An arginine in a loop of the target, a bacterial Cupin 2 conserved barrel domain-containing protein, lies where the first helix of a 68-residue minibinder and the loop after it both meet the surface. All structures and outcomes described here come from computational prediction, and none has been measured experimentally.

Target sequence: MRKVKKEKPKKSKSESKSKSKYKYKFRKNMRAVKISAKDSKKIELGAKTIYKYILPTRLFDIAKMVVKGRHPEDPKKVILEKDCSFAMYVTRGSGKYLVNGEEITVEEGDMVFVPAGSTFACEGNFEYITVDVPAFYPEQSEEIDK

Starting binder: QMSEEEIEQRLQLIFMQLFNDYFDDKYAKGYKASEIDEDNVTFEDLYDFWVSQGGDPELFRAIEALLE

Folding the sequences together gives this model.
């Protein structure tokens, strides 16, 4: 990683300090931050509702999922996650995943890891926390035929 | 009533959202996550992006000052 050296901080007072902060790297200057549930971003996808927690990093992503039915809703479809690996921790209820053609039943307390390049669908009446590595972005995700 | 701590958290969330929007723009332009070095993104990079998206330059600096 190349450290970009900024202009000399030759301003002789608080302005010099403030200008130095403007050149600081964003992620290295973040303090610990609480993100309350009320500040999560709600995304409704029919049977699945996503509560996404916006982080000051793209190394990973975290969201709460609420499932009441199947996602994707079309039973002939699955989702290909080309770049993201993800882990799912079930917090409430029970359901099943379809991962690379294999059905995996889950209940509260279960954890499932899915490697990048896998197909995925979920179904049930349940909630889970997902961690994605790297952070999810739509361009790596594609709905395809089962 | 929002406390001082709550106000600061909301202002931090604005910058965290902007940081994510910055990368969403990169992904929309065809970058992959592995091709981007987030450790090298600066507050000036985010300022430039904010302005490029129609953000008020004075508002950015006001938020920045309140967090520091």
């Amino acid at each position: 990683m190349r450290k970009v050296k900024k202009e000399k901080p030759k301003k002789s007072k608080s302005e010099s300090k403030s200008k130095s902060k403007y050149k600081y790297k964003f992620r290295k200057n973040m303090r610990a931050v609480k993100i309350s549930a009320k500040d999560s971003k709600k995304i409704e996808l029919g049977a699945k509702t996503i509560y996404k927690y916006i982080l000051p990093t793209r190394l990973f992503d975290i969201a709460k999922m609420v499932v009441k039915g199947r996602h994707p809703e079309d039973p002939k479809k699955v989702i290909l996650e080309k770049d993201c690996s993800f882990a799912m921790y079930v917090t409430r209820g029970s359901g099943k995943y379809l991962v690379n053609g294999e059905e995996i039943t889950v209940e509260e307390g279960d954890m499932v890891f899915v490697p990048a390049g896998s197909t995925f669908a979920c179904e049930g009446n349940f909630e889970y926390i997902t961690v994605d590595v790297p952070a999810f972005y739509p361009e790596q995700s594609e709905e395809i035929d089962k | 009533q929002m406390s001082e701590e709550e106000i600061e958290q909301r202002l931090q969330l604005i910058f965290m959202q902007l940081f994510n929007d910055y990368f969403d723009d990169k992904y929309a332009k065809g970058y992959k996550a592995s091709e981007i070095d987030e450790d090298n993104v600066t507050f000036e990079d985010l300022y430039d992006f904010w302005v490029s998206q129609g953000g008020d330059p004075e508002l950015f600096r006001a938020i920045e000052a309140l967090l520091e």

That arginine is Arg58. The binder's first helix runs along target Val33, Ile35 and Pro56, its loop passes the basic Lys25 and Arg27, and its other helices approach Tyr22. Each mutant is made from, and compared with, the best design so far, called the incumbent.

Q9N+E64D outperforms the starting design in silico. In the first helix, binder Gln9 only grazes target Lys34, whereas the shorter Asn9 hydrogen-bonds to its backbone. In the third helix, Asp64 gives up the packing of Glu64 against target Tyr22. The new hydrogen bond is a plausible benefit, but the pose shifts and neither edit is tested alone. Both are carried forward.

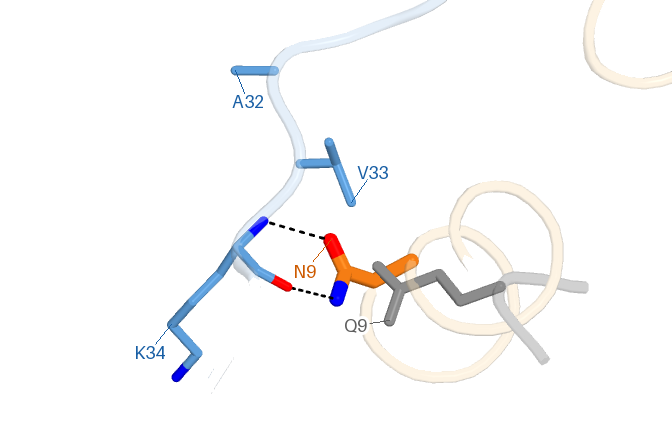
Q9N beside target Val33 and Lys34, with the old side chain in gray, the new one in orange and target residues in blue. Here and below, any dashes link polar atoms that lie close in one sampled model; some don't hold up in repeat predictions, and the text doesn't count them.

With E38K, the modelled interface deteriorates sharply. Glu38, in the binder's loop, hydrogen-bonds to target Thr57 and the backbone of Arg58, while the lysine mutant has no reliable placement. Lysine cannot accept hydrogen bonds through its side chain, and its charge is probably unwelcome in this basic region.

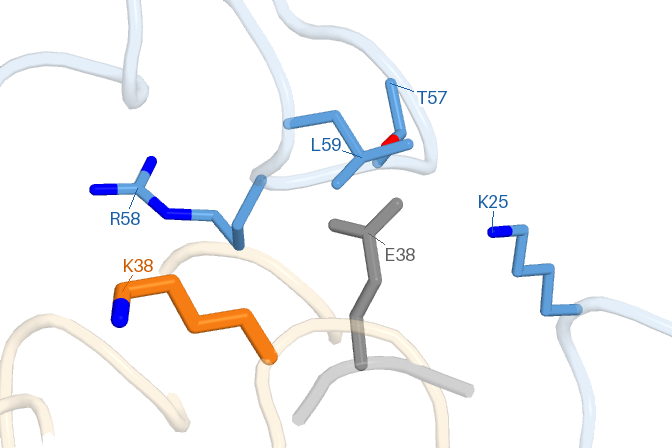
E38K near target Thr57, Arg58 and Leu59.

A33P scores above the incumbent and replaces it. Binder Ala33 rests on target Pro134 and Tyr137, and the proline keeps only Tyr137. The pose moves, however, restoring the packing of binder Glu38 on target Arg58 and the backbone pairing of binder Val41 with target Phe26. Proline restricts backbone rotation, so it may hold the loop in a suitable shape.

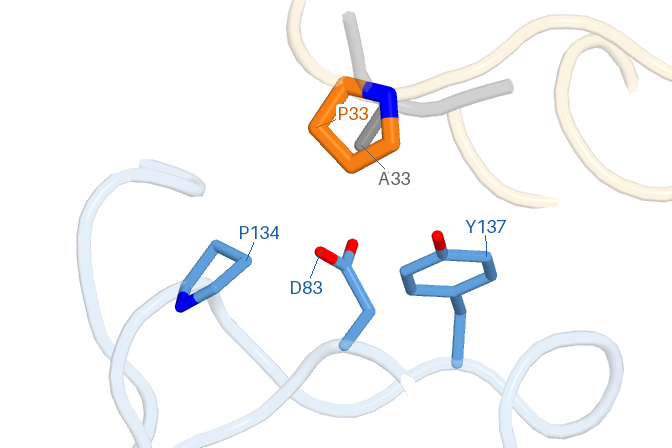
A33P with target Pro134 and Tyr137.

R10L+E38D underperforms in silico. Leu10 removes a positive charge from the first helix near target Lys38 but finds no lasting partner. Binder Asp38 keeps the salt bridge to target Arg27 and the hold on Arg58, yet loses Thr57 and Leu59. Shorter reach is a likely cost, although the paired edits cannot be separated.

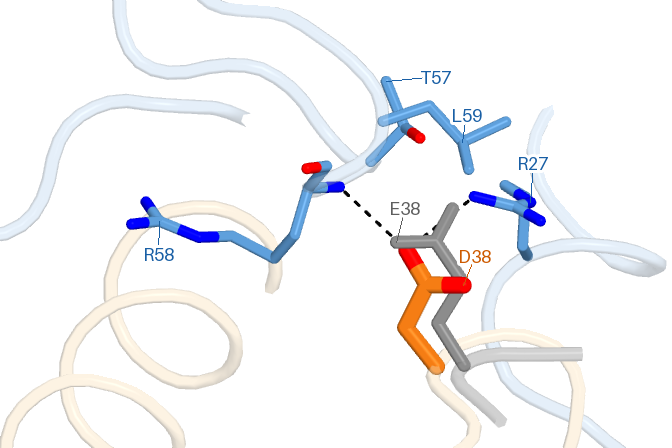
E38D among target Arg27, Thr57, Arg58 and Leu59.

The modelled interface deteriorates with Q12N+L13I, both in the first helix. Binder Gln12 lies against target Met30 and Val33 and hydrogen-bonds to the Arg31 backbone, none of which Asn12 sustains. Ile13 retains target Asp39 but loses the Val33 contact of leucine. A shorter amide and an earlier branch point may both leave the helix less able to reach this stretch.

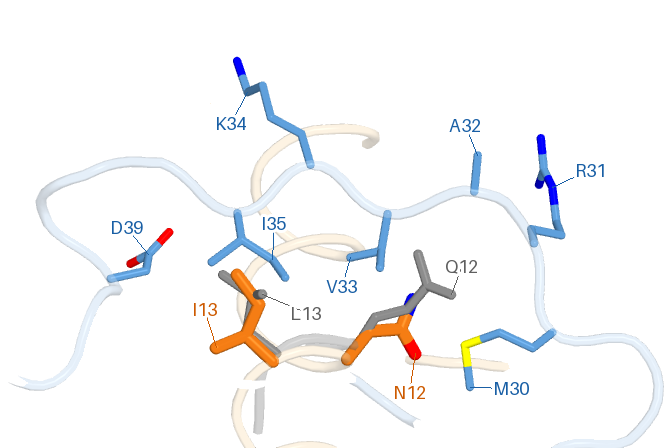
Q12N and L13I facing target Met30, Arg31, Val33 and Asp39.

F19W scores below the incumbent. Binder Phe19, further along the same helix, sits among target Phe26, Arg27, Pro56 and Thr57. Tryptophan loses Thr57, the pose shifts, and binder Val41 and Phe43 lose backbone hydrogen bonds to target Phe26 and Tyr24. The larger ring seems to disturb the alignment of the neighbouring segment.

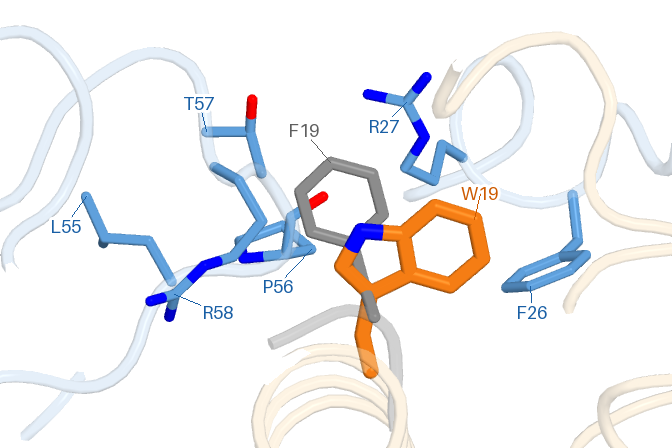
F19W with target Phe26, Arg27, Pro56 and Thr57.

E38R underperforms in silico by a wide margin. Binder Glu38 forms a salt bridge with target Arg27 and hydrogen bonds with Thr57 and the Arg58 backbone, but with arginine no dependable pose emerges. The agreement with lysine suggests that this site rejects positive charge.

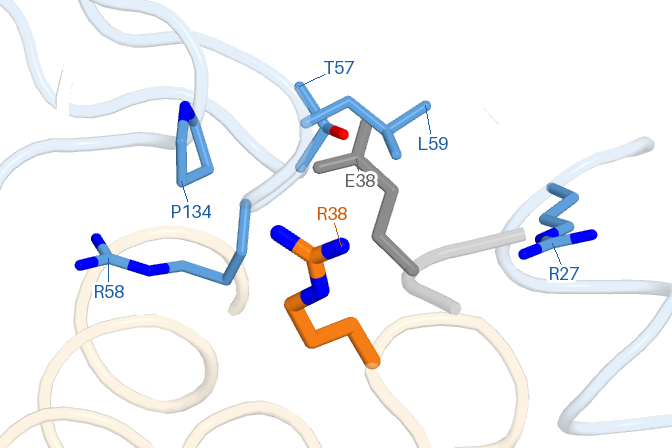
E38R near target Arg27, Thr57 and Arg58.

For T42Q, the modelled interface deteriorates. Thr42, just before the binder's second helix, nestles against target Lys23 and Tyr24, whereas glutamine touches Lys19 instead. The pose changes and the flanking binder residues lose backbone hydrogen bonds to target Phe26 and Tyr22. Compact, β-branched threonine may better support the extended backbone that this pairing needs.

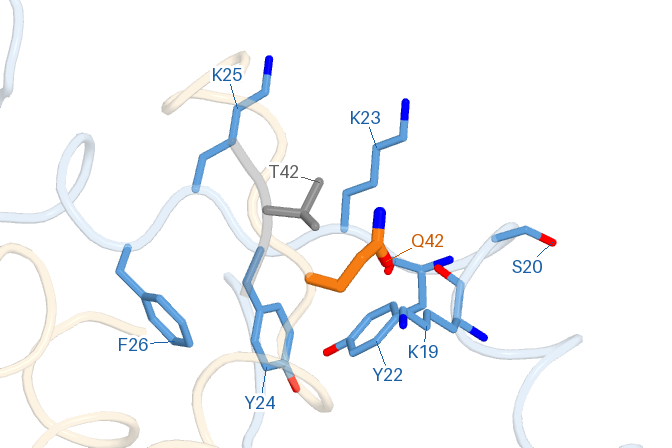
T42Q alongside target Lys19, Lys23 and Tyr24.

M16A outperforms the incumbent in silico and is retained. Binder Met16 extends from the first helix to target Met30, Val33, Ile35, Leu55 and Pro56, while alanine touches only Pro56. Binder Glu38 also gains a hydrogen bond to the target Leu59 backbone. The lost packing does not explain an improvement, but methionine may have been crowding the site, and alanine favors a helix.

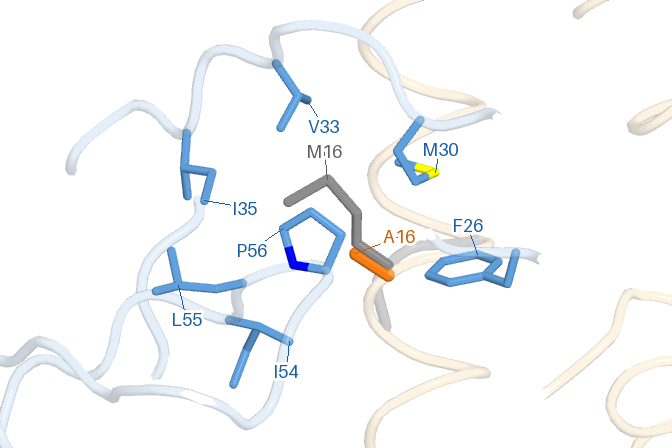
M16A with target Met30, Val33, Ile35, Leu55 and Pro56.

Y27R+E38Q scores far below the incumbent. Arg27 in the binder's first helix preserves the tyrosine's contact with target Tyr137 and adds a salt bridge to Glu139. Binder Gln38 keeps the glutamate's hydrogen bonds but loses its salt bridge to target Arg27 and its packing on Arg27 and Thr57. Neutralizing position 38 may be costly, though removing the aromatic ring could also contribute.

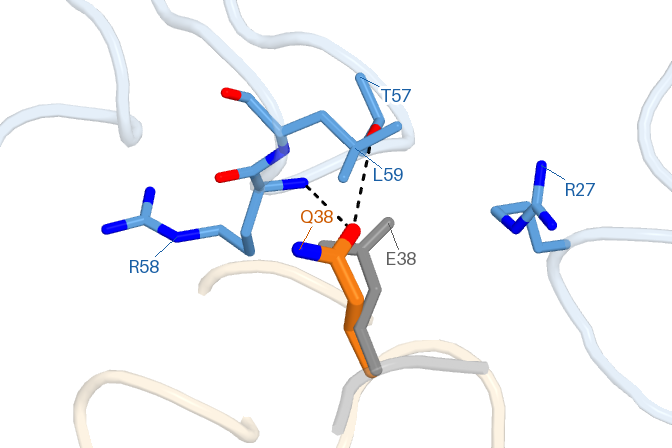
E38Q among target Arg27, Thr57, Arg58 and Leu59.

N40D scores about level with the incumbent and is not adopted. In the binder's loop, the asparagine's hydrogen bond to target Lys25 becomes a salt bridge. Water competes for such charged groups, which may explain why the exchange brings no clear gain.

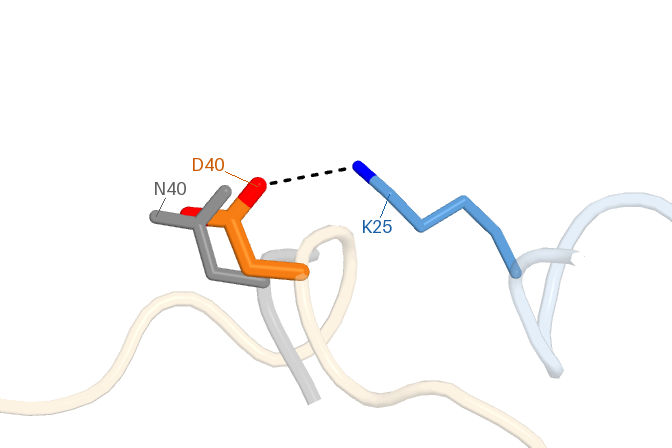
N40D and target Lys25.

With N40D+L66V, the modelled interface improves, and this mutant becomes the incumbent. Binder Asp40 again pairs with target Lys25, while neither leucine nor valine at position 66, in the third helix, maintains a target contact. Since N40D alone was neutral, the gain appears to come from L66V or from the combination. The contacts do not explain it, and some are lost elsewhere, including that of binder Glu38 with target Arg27.

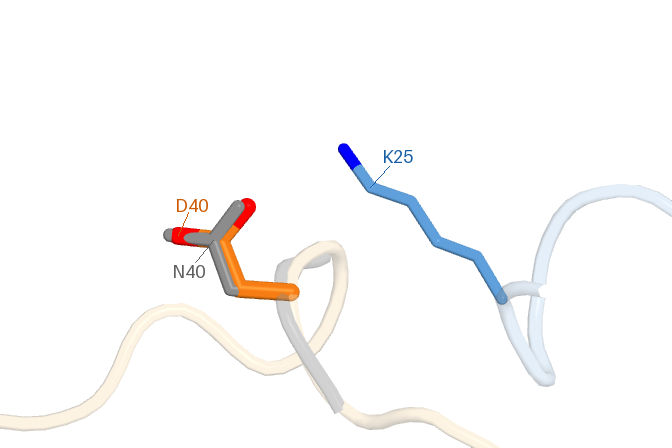
N40D with target Lys25, in the mutant that also carries L66V.

Y27W underperforms in silico. Tryptophan, like tyrosine, lies against target Tyr137, but the pose shifts. Binder Phe19 leaves target Phe26, binder Asp39 loses its salt bridge to target Arg27, and binder Glu38 loses the target Leu59 backbone while gaining Lys25. The bulkier ring may keep its own partner at the expense of the wider fit.

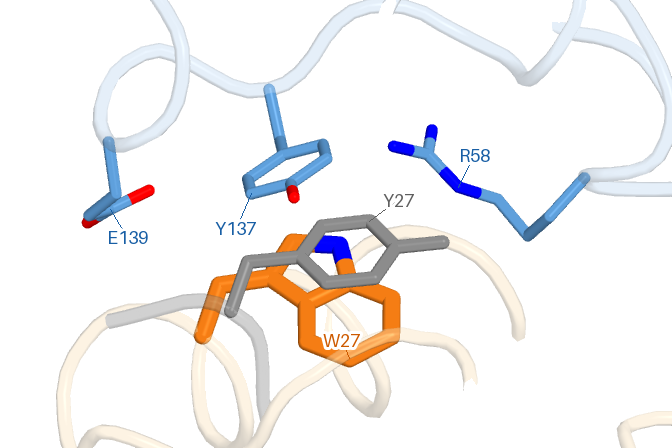
Y27W near target Arg58, Tyr137 and Glu139.

The modelled interface deteriorates severely with Q12N+V41Q. Binder Asn12 still touches target Val33 but lacks the hydrogen bond of Gln12 to the Arg31 backbone, as in the earlier Q12N mutant. In the loop, Gln41 preserves the valine's backbone pairing with target Phe26. These modest differences hardly account for so large a drop, and neither edit can be singled out.

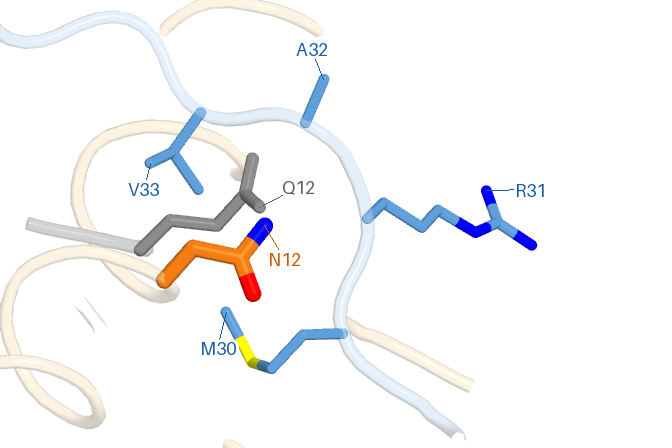
Q12N facing target Met30, Arg31 and Val33.

F19Y+E38D scores below the incumbent. Binder Tyr19 keeps the phenylalanine's partners and adds target Arg58. Binder Asp38 gains a salt bridge to target Arg27, but no longer packs against Thr57 and Arg58 or bonds to the Leu59 backbone. Aspartate again seems to fill this site less well than glutamate, though the tyrosine may also be responsible.

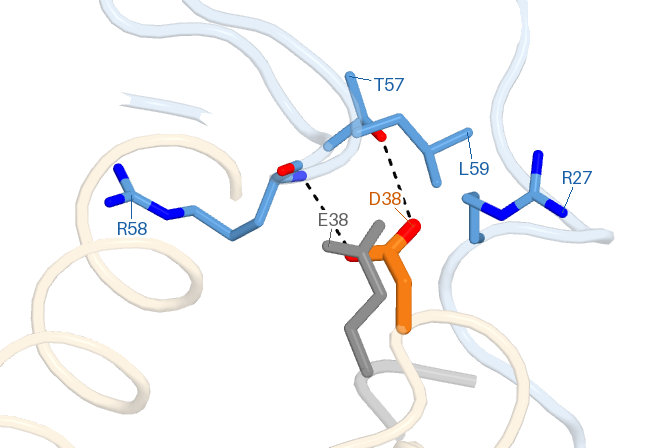
E38D with target Arg27, Thr57, Arg58 and Leu59, in the mutant that also carries F19Y.

F19Y alone underperforms in silico. Compared with binder Phe19, the tyrosine loses target Phe26 and picks up Tyr24 and Arg58. The pose shifts, and binder Asp39 and Asp40 lose their salt bridges to target Arg27 and Lys25, although Asp39 takes up Lys25 instead. Together with F19W, this suggests a site that tolerates little added bulk or polarity. It also means the preceding loss need not be due to E38D.

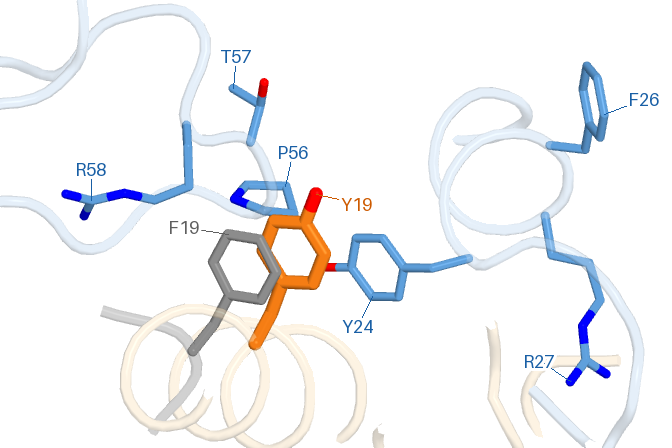
F19Y among target Tyr24, Phe26, Pro56, Thr57 and Arg58.

With F43W+Y47M, in the second helix, the modelled interface deteriorates. Binder Trp43 keeps the phenylalanine's backbone hydrogen bonds to target Tyr22 and Tyr24 but loses its packing on Lys25, as does neighbouring binder Thr42. Met47 touches target Tyr22 just as Tyr47 did. A poorer fit for the larger ring or the loss of aromatic packing at position 47 could be responsible.

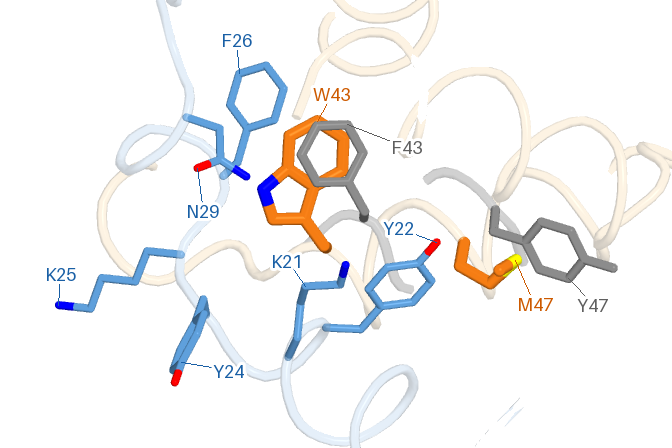
F43W and Y47M against target Tyr22, Tyr24, Lys25 and Phe26.

The best design overall carries Q9N+M16A+A33P+N40D+E64D+L66V. It scores far above the starting binder, and its interface is predicted with confidence.

Final binder: QMSEEEIENRLQLIFAQLFNDYFDDKYAKGYKPSEIDEDDVTFEDLYDFWVSQGGDPELFRAIDAVLE

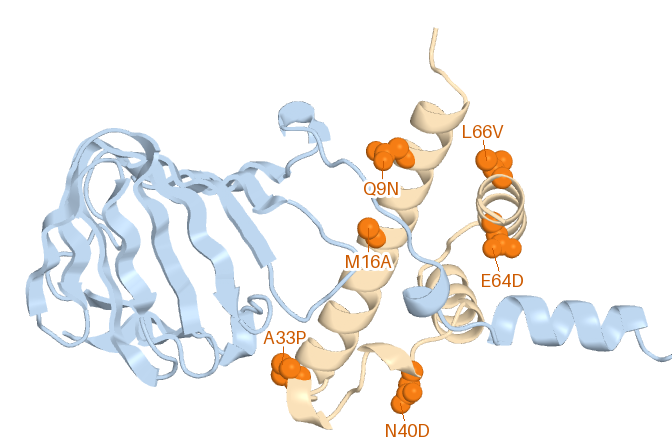
The final complex, with the target in pale blue, the binder in pale orange and side chains that differ from the start as orange spheres.

Against this target, the predictions favor glutamate at binder position 38, hydrogen-bonded to target Thr57 and the backbone of Arg58 and Leu59, with loop aspartates at 39 and 40 facing target Arg27 and Lys25. In the first helix they favor phenylalanine at 19 against target Phe26 and Pro56, a small alanine at 16, and tyrosine at 27, which joins a proline at 33 on target Tyr137. Binder Asn9 and Gln12 supply amides to the target backbone at Lys34 and Arg31, though their edits were tested only in pairs. Binder Asn20, never varied, bonds to target Leu55 and Arg58. Binder Val41 through Glu44 pair with the target backbone from Tyr22 to Phe26, with a compact threonine preferred at 42 and phenylalanine retained at 43.

The predictions disfavor positive charge at position 38 most clearly, and no mutant that shortened or neutralized that side chain did well. They also argue against tryptophan or tyrosine at 19, tryptophan at 27, and edits that pull the binder's loop away from its backbone partners, even when they add contacts elsewhere.